# Shaping a nanobody against a DUF6984 protein

The target is a DUF6984 domain-containing protein from Roseivirga sp. 4D4, or possibly one domain of it. Its binding site spans strands bearing both acidic and hydrophobic side chains, along with neighbouring loops and the C-terminus.

Target sequence: MEMRQIKASEKAFICCLLEKAGRDISIPDCVISLKDGEMGSLSFDTKGAERRQGKIVSGVFKDKDGVIVDFELTVDVHGRLFELDLFKTNYNPLISLPEPSEITFC

Starting nanobody: QVQLQESGGGLVQPGGSLRLSCAASGSIAGARILGWYRQAPGKQREPVAISFTGGIIYYAEPVKGRFTISRDNAQNKVYLQMNSLKPEDTAVYYCWLLEFGEKEGSWGQGTQVTVSS

Modelled complex:
Amino acid sequence: MEMRQIKASEKAFICCLLEKAGRDISIPDCVISLKDGEMGSLSFDTKGAERRQGKIVSGVFKDKDGVIVDFELTVDVHGRLFELDLFKTNYNPLISLPEPSEITFC
Amino acid sequence: QVQLQESGGGLVQPGGSLRLSCAASGSIAGARILGWYRQAPGKQREPVAISFTGGIIYYAEPVKGRFTISRDNAQNKVYLQMNSLKPEDTAVYYCWLLEFGEKEGSWGQGTQVTVSS
């Protein structure tokens, strides 16, 4: 999978999640789109050298087609962002990331 | 890999009730997502009732108010109580679970529910 520039919409969503989590963690400019059927999951571990520690925030939102999407933002053992993991419950591709008001946090 | 086994399906008249049970071979207490999907003949498999982290529960619109998902973490079981059953509820019902760190969920083998007079 190829490293790429983070999209503005992705950065905005992650910023919203970090605010909810109460965390001041730097968002990398480069990410890897994970192979998840275009559900929108990202890896921040672009060199593959880190280990996942755990999630810092999670929740759900409705995609534009009304389908529920589950998300989880995780950090590595050094406290840096590790993965944004999205799961769309009908297994179809993500249409769009949500506005902050559309998020239900767990 | 967690193994899932459904039971409780069968033939029931419209307006009747069934309770589906799903036994898991491992702990469900830490599952990221778990729930029930169904697949009617010639249709795509669709979510029916999904339990998310933090106690958030989703029900598909056709089943809201009639179906109830629950779990017993101590027994590693997931349930689907189905009331006021309609012919359009006829499908194979699948238990499903996604563990933390996994990209693919685990599926049960399915149990047939048939609603017919």

Residues are numbered sequentially along each chain, without an antibody numbering scheme. Every structure and change in binding here is a prediction, not a measurement. Substitutions are always in the nanobody, and each design is built on and compared with the current lead, initially the starting sequence.

## CDR3, CDR1 and the charged patch

Q: What does Phe100Glu do in CDR3?

A: It is predicted to be highly advantageous. Phenylalanine rests against the target's Glu72, whereas glutamate forms salt bridges with the target's Arg52 and Lys55. These attractions apparently outweigh having the negative Glu72 nearby. This design becomes the current lead.

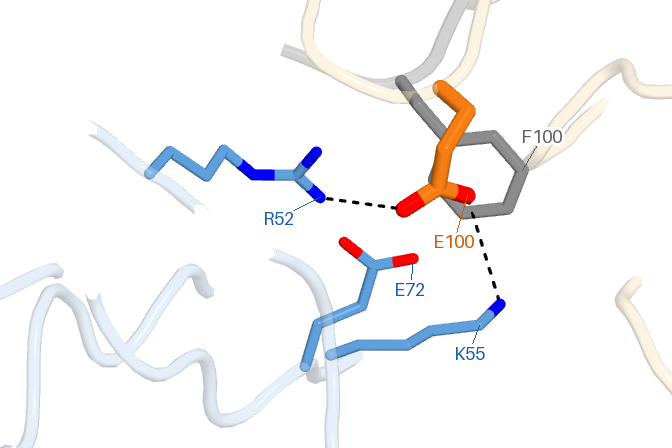
Phe100Glu near target Arg52, Lys55 and Glu72, with the old side chain gray, the new one orange and target residues blue. The close-ups each come from a single predicted structure, whose polar contacts are dashed; the text follows the consensus of the predictions, so the two can differ.

Q: How does Arg32Ser fare in CDR1?

A: It is predicted to be severely damaging. Arginine pairs with the target's Asp70, Glu72 and Asp85 and hydrogen-bonds to the Asp85 backbone. Short, uncharged serine only grazes Glu72, probably leaving this acidic cluster poorly compensated.

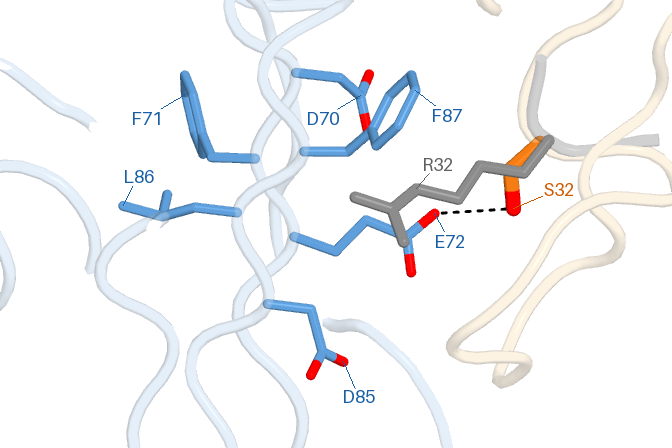
Arg32Ser with target Asp70, Glu72 and Asp85.

Q: What about Ile33Glu with Glu100Thr?

A: Expect a much weaker binder. Like isoleucine, Glu33 lies against the target's Asp70 and Phe87, but it brings a negative charge up to the aspartate. Thr100 trades the salt bridges to Arg52 and Lys55 for a hydrogen bond to Glu72. Either could be responsible.

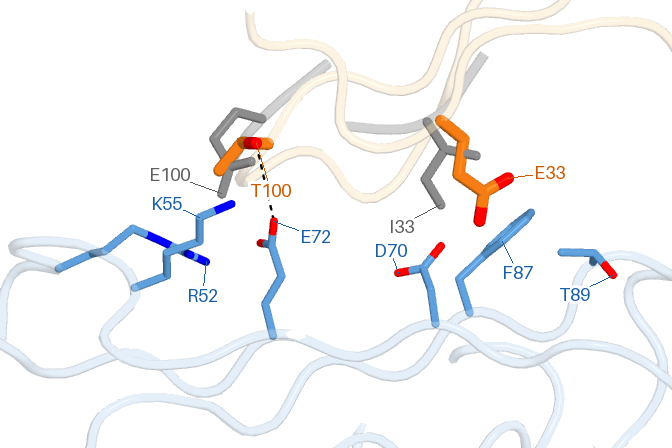
Ile33Glu and Glu100Thr with target Arg52, Lys55, Asp70, Glu72 and Phe87.

## CDR2 and its surroundings

Q: What happens when Thr53Ser in CDR2 accompanies Gly105Ser in CDR3?

A: The pair is predicted to be beneficial. Ser53 keeps threonine's contact with the target's Cys106, which the nanobody's Ile56 now also touches. Ser105 hydrogen-bonds to the target's Tyr91, where glycine had no lasting contact. Neither substitution can be credited alone, and both carry forward in the new lead.

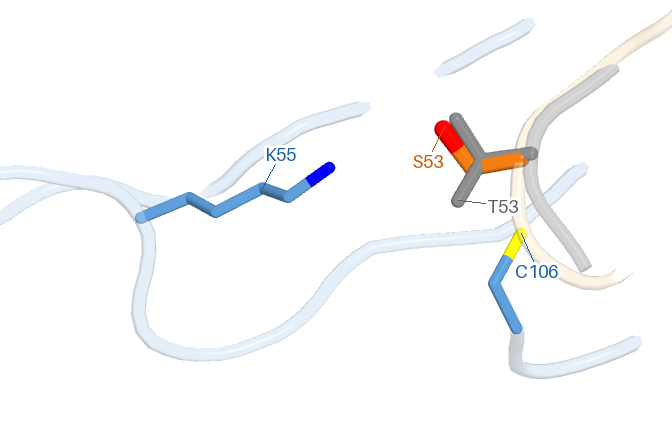
Thr53Ser with target Lys55 and Cys106.

Q: How does Ile56Tyr compare?

A: It is predicted to be deleterious. Isoleucine nestles against the target's Val60 and Cys106. Tyrosine keeps only Val60, and the nanobody's Ser53 also loses Cys106, suggesting that the ring fits this corner poorly.

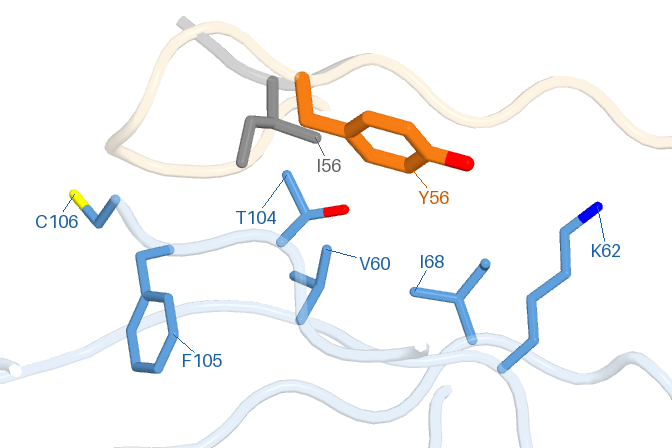
Ile56Tyr with target Val60, Ile68 and Cys106.

Q: And Gly54Ser?

A: This is expected to be a far weaker binder. Serine presses on the target's Cys106, which glycine only brushes, but Ser53 loses that contact and Ile56 shifts from Val60 and Cys106 to Thr104. Even a small side chain seems to dislodge its CDR2 neighbours.

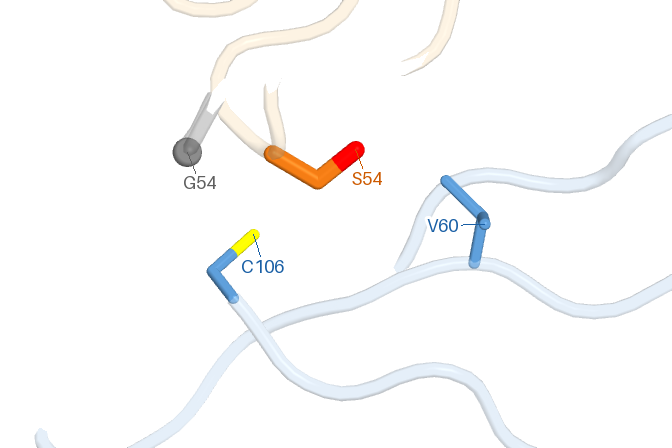
Gly54Ser with target Val60 and Cys106.

Q: What comes of Arg32Ser plus Ser53Asp?

A: The combination is predicted to be very damaging. No reliable binding arrangement emerges, so the fate of the contacts with the acidic cluster and Cys106 is unknown. Arg32Ser is costly by itself, leaving the effect of Asp53 unresolved.

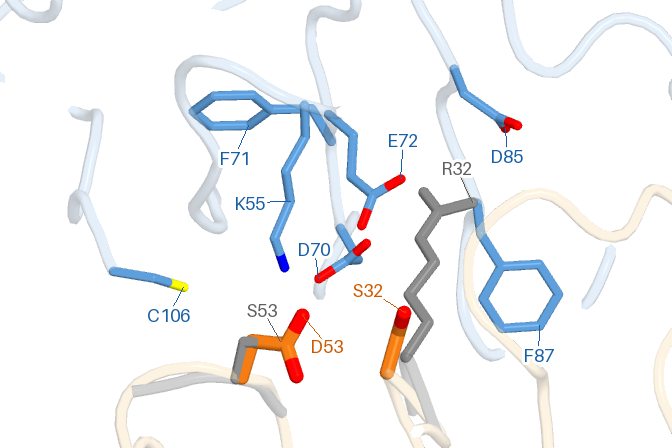
Arg32Ser and Ser53Asp, laid onto the earlier design's pose, with target Asp70, Glu72, Asp85 and Cys106.

## Along CDR3

Q: What is the effect of Glu104Gly?

A: It is predicted to be damaging. Neither residue holds a contact with the target, but the neighbouring Lys103 loses its salt bridge to the target's Glu83. Glycine may loosen the loop that positions the lysine.

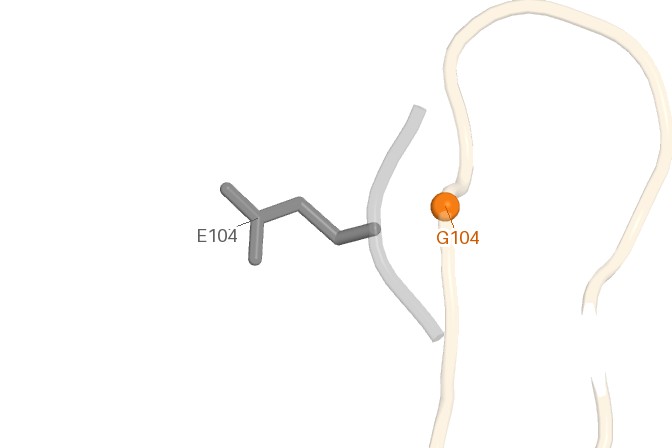
Glu104Gly, with no target residue close enough to be drawn.

Q: How about Ser105Asn?

A: A weaker binder is expected. Asparagine preserves the hydrogen bond to the target's Tyr91, and the nanobody's Ile50 gains contact with Thr89, so the contacts do not explain the decline.

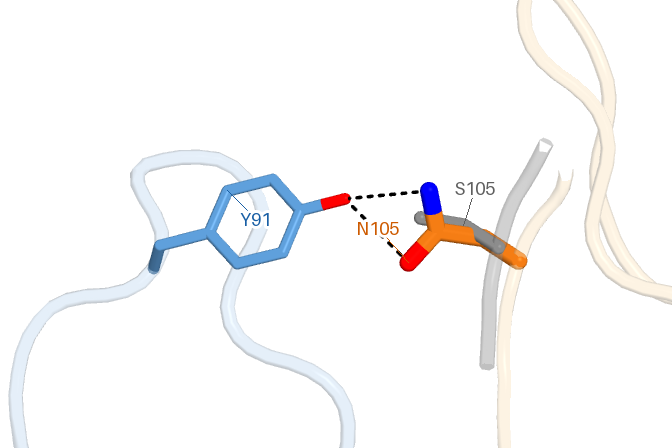
Ser105Asn with target Tyr91.

Q: What does Lys103Arg change?

A: It is predicted to be neutral. Lysine pairs with the target's Glu83 and Asp85, while arginine keeps Glu83 and exchanges Asp85 for contact with Leu34. The trade appears even, and the current lead retains lysine.

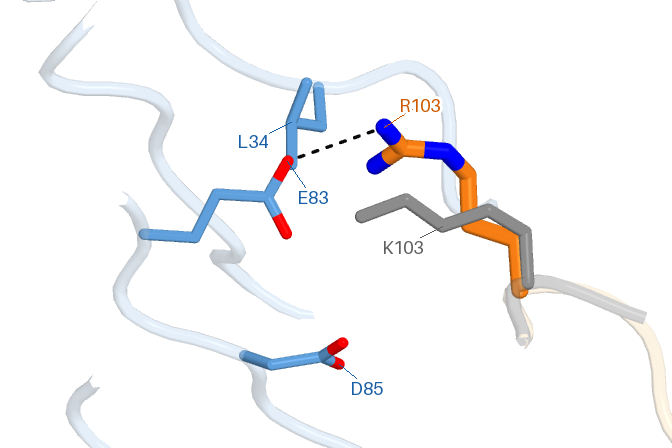
Lys103Arg with target Leu34, Glu83 and Asp85.

## Across the strand face

Q: How does Arg32Met perform?

A: It is predicted to be strongly deleterious. Methionine is long but uncharged, and replaces arginine's salt bridges with no persistent contact. The adjacent Ile33 also loses the target's Phe87. Length alone appears insufficient here.

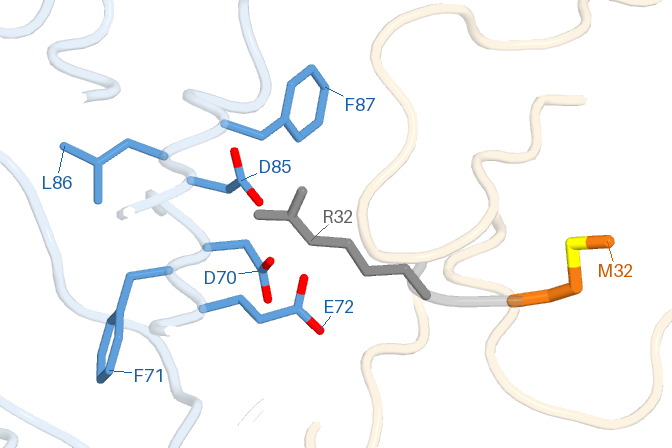
Arg32Met with target Asp70, Glu72, Asp85 and Phe87.

Q: What if Gly54Ser and Ile56Tyr come together?

A: The design is expected to bind far more weakly. Ser54 takes over the target's Cys106 from Ser53, while Tyr56 loses Cys106 and only skims Val60 and Ile68. Each is unfavourable alone, and neither rescues the other.

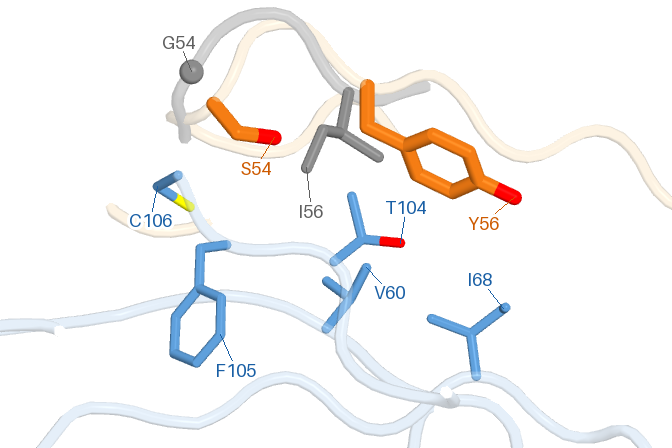
Gly54Ser and Ile56Tyr with target Val60, Ile68 and Cys106.

Q: And Ala29Phe with Ile56Tyr?

A: This pair is predicted to be deleterious. Position 29 stays disengaged with either side chain. Tyr56 and Ser53 again lose the target's Cys106, and the framework's Pro47 loses Asn90. The outcome resembles Ile56Tyr alone, revealing little about Phe29.

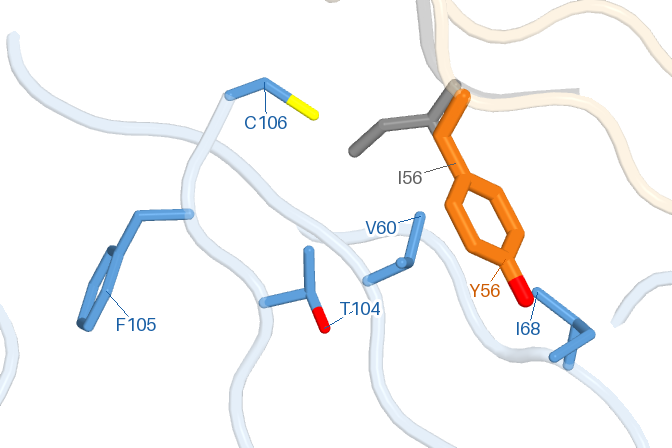
Ile56Tyr with target Val60, Ile68 and Cys106.

Q: What follows from Phe52Tyr with Glu100Leu?

A: Together they are predicted to be highly damaging. In the lead, the nanobody's Phe52 covers the target's Val60, Ile68, Asp70 and Thr89, but this design yields no trustworthy pose. Leucine cannot form Glu100's salt bridges, which may contribute, though it is not tested alone.

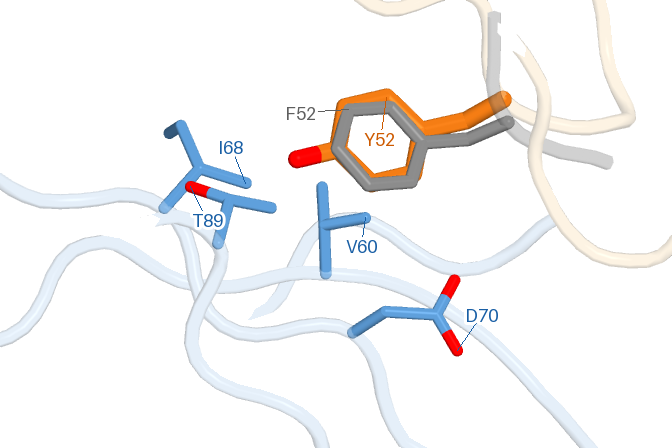
Phe52Tyr with target Val60, Ile68, Asp70 and Thr89.

Q: How does Gly54Ser fare alongside Lys103Arg?

A: A much weaker binder is expected. Arg103 retains lysine's salt bridges to the target's Glu83 and Asp85. Ser54 leans on Cys106, while Ser53 loses it and Ile56 loses both it and Val60. The individual substitutions point to Gly54Ser as the likely cause.

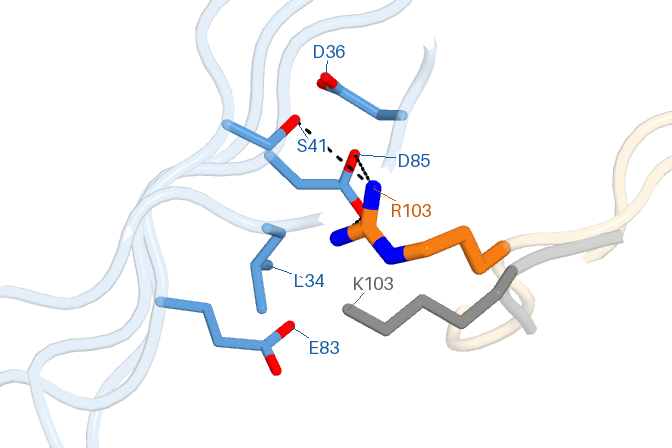
Lys103Arg with target Leu34, Glu83 and Asp85.

Q: What does Arg32Lys do?

A: It is predicted to be severely deleterious. Lysine still pairs with the target's Asp70 and touches Glu72, but gives up the salt bridges to Glu72 and Asp85 and the backbone hydrogen bond. Arginine's broad guanidinium group can probably span the cluster in a way that lysine's amine cannot.

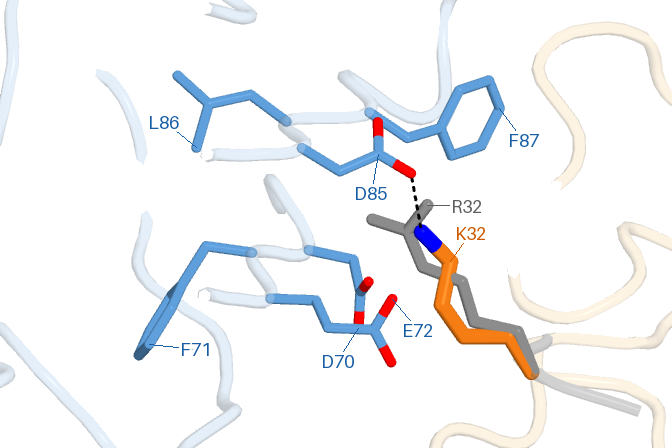
Arg32Lys with target Asp70, Glu72 and Asp85.

## Around the edges of the site

Q: What happens with Gly101Leu?

A: It is predicted to be damaging. Leucine rests on the target's Arg52, which glycine scarcely reaches, but the nanobody's Glu100 loses its salt bridge to that arginine. The added packing seems a poor exchange for the charge pair.

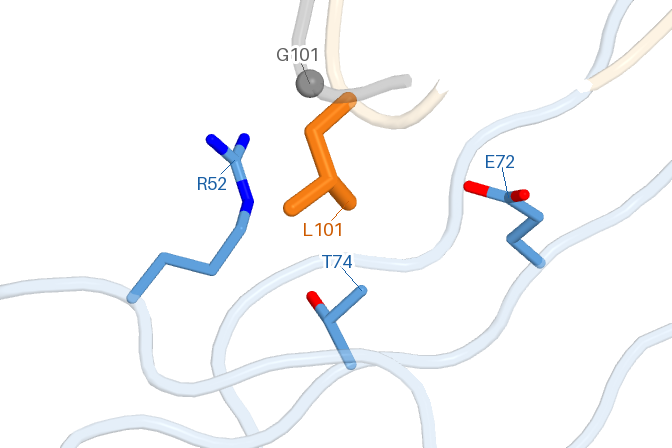
Gly101Leu with target Arg52, Glu72 and Thr74.

Q: What about Gly30Asp with Ile56Tyr?

A: Expect a weaker binder. Neither glycine nor aspartate at position 30 engages the target consistently. Tyr56 keeps Val60, but it and Ser53 lose Cys106, as with Ile56Tyr alone. Asp30 offers no evident compensation.

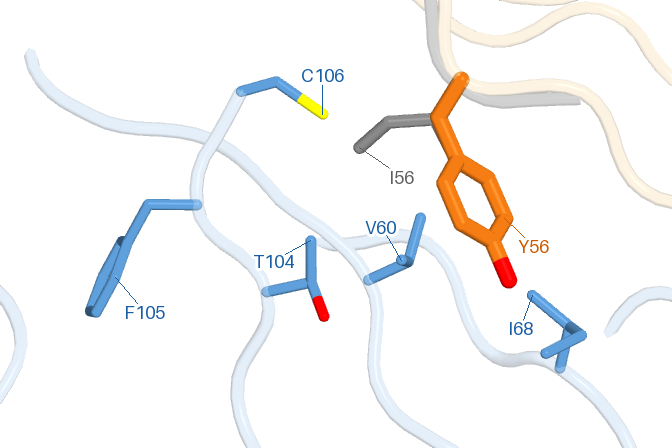
Ile56Tyr with target Val60, Ile68 and Cys106.

Q: How does Phe52Tyr behave by itself?

A: It is predicted to be deleterious. Tyrosine keeps phenylalanine's contacts and adds a hydrogen bond to the target's Thr89, but the nanobody's Ile56 loses Cys106. Accommodating the hydroxyl may disturb CDR2. The decline is smaller than with Glu100Leu included, suggesting that the leucine carries its own cost.

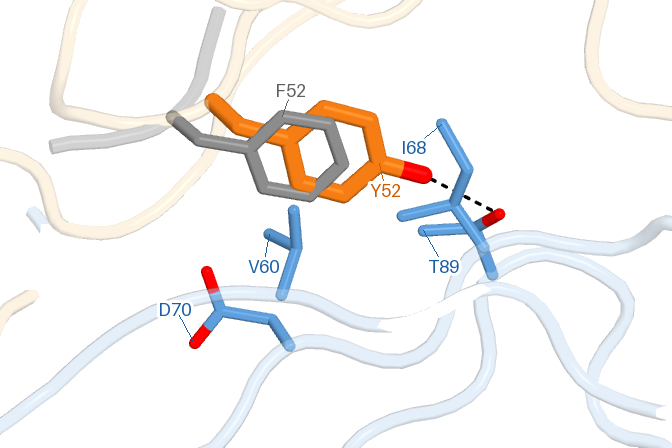
Phe52Tyr with target Val60, Ile68, Asp70 and Thr89.

## What this target wants

The best design combines Thr53Ser, Phe100Glu and Gly105Ser. It has a confidently modelled interface and is expected to be a much stronger binder than the starting nanobody.

Final sequence: QVQLQESGGGLVQPGGSLRLSCAASGSIAGARILGWYRQAPGKQREPVAISFSGGIIYYAEPVKGRFTISRDNAQNKVYLQMNSLKPEDTAVYYCWLLEEGEKESSWGQGTQVTVSS

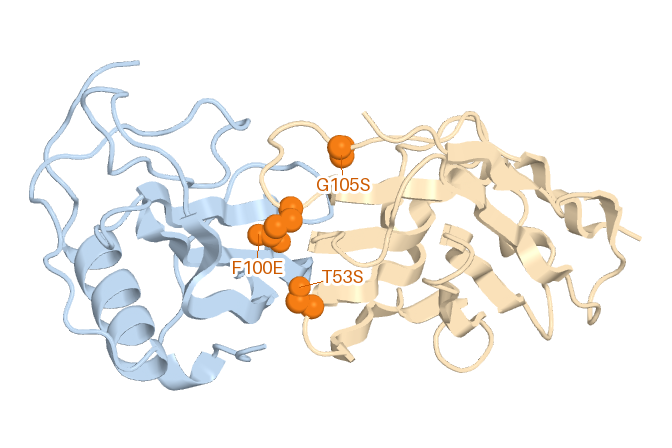
The final complex, with the target pale blue, the nanobody pale orange and side chains that differ from the start as orange spheres.

The predictions favour matching the target's charges closely. The nanobody needs arginine at 32 for Asp70, Glu72 and Asp85, and benefits from glutamate at 100 for Arg52 and Lys55. Either lysine or arginine at 103 can meet Glu83.

In CDR2, they favour Phe52 and Ile56 over the target's hydrophobic Val60, with Gly54 leaving room near Cys106. Small, polar Ser53 and Ser105 are favoured as a pair. The nanobody's Ile33 and Trp96 cover the target's Phe87, while Tyr37, Pro47 and Trp107 meet the loop from Thr89 to Tyr91, although none of these is tested individually.

The predictions argue against replacing the nanobody's Arg32, putting tyrosine at 52 or 56, adding side chains at Gly54 or Gly101, or placing glycine at 104 or asparagine at 105. Above all, avoid gaining a contact at the expense of those its neighbours already make.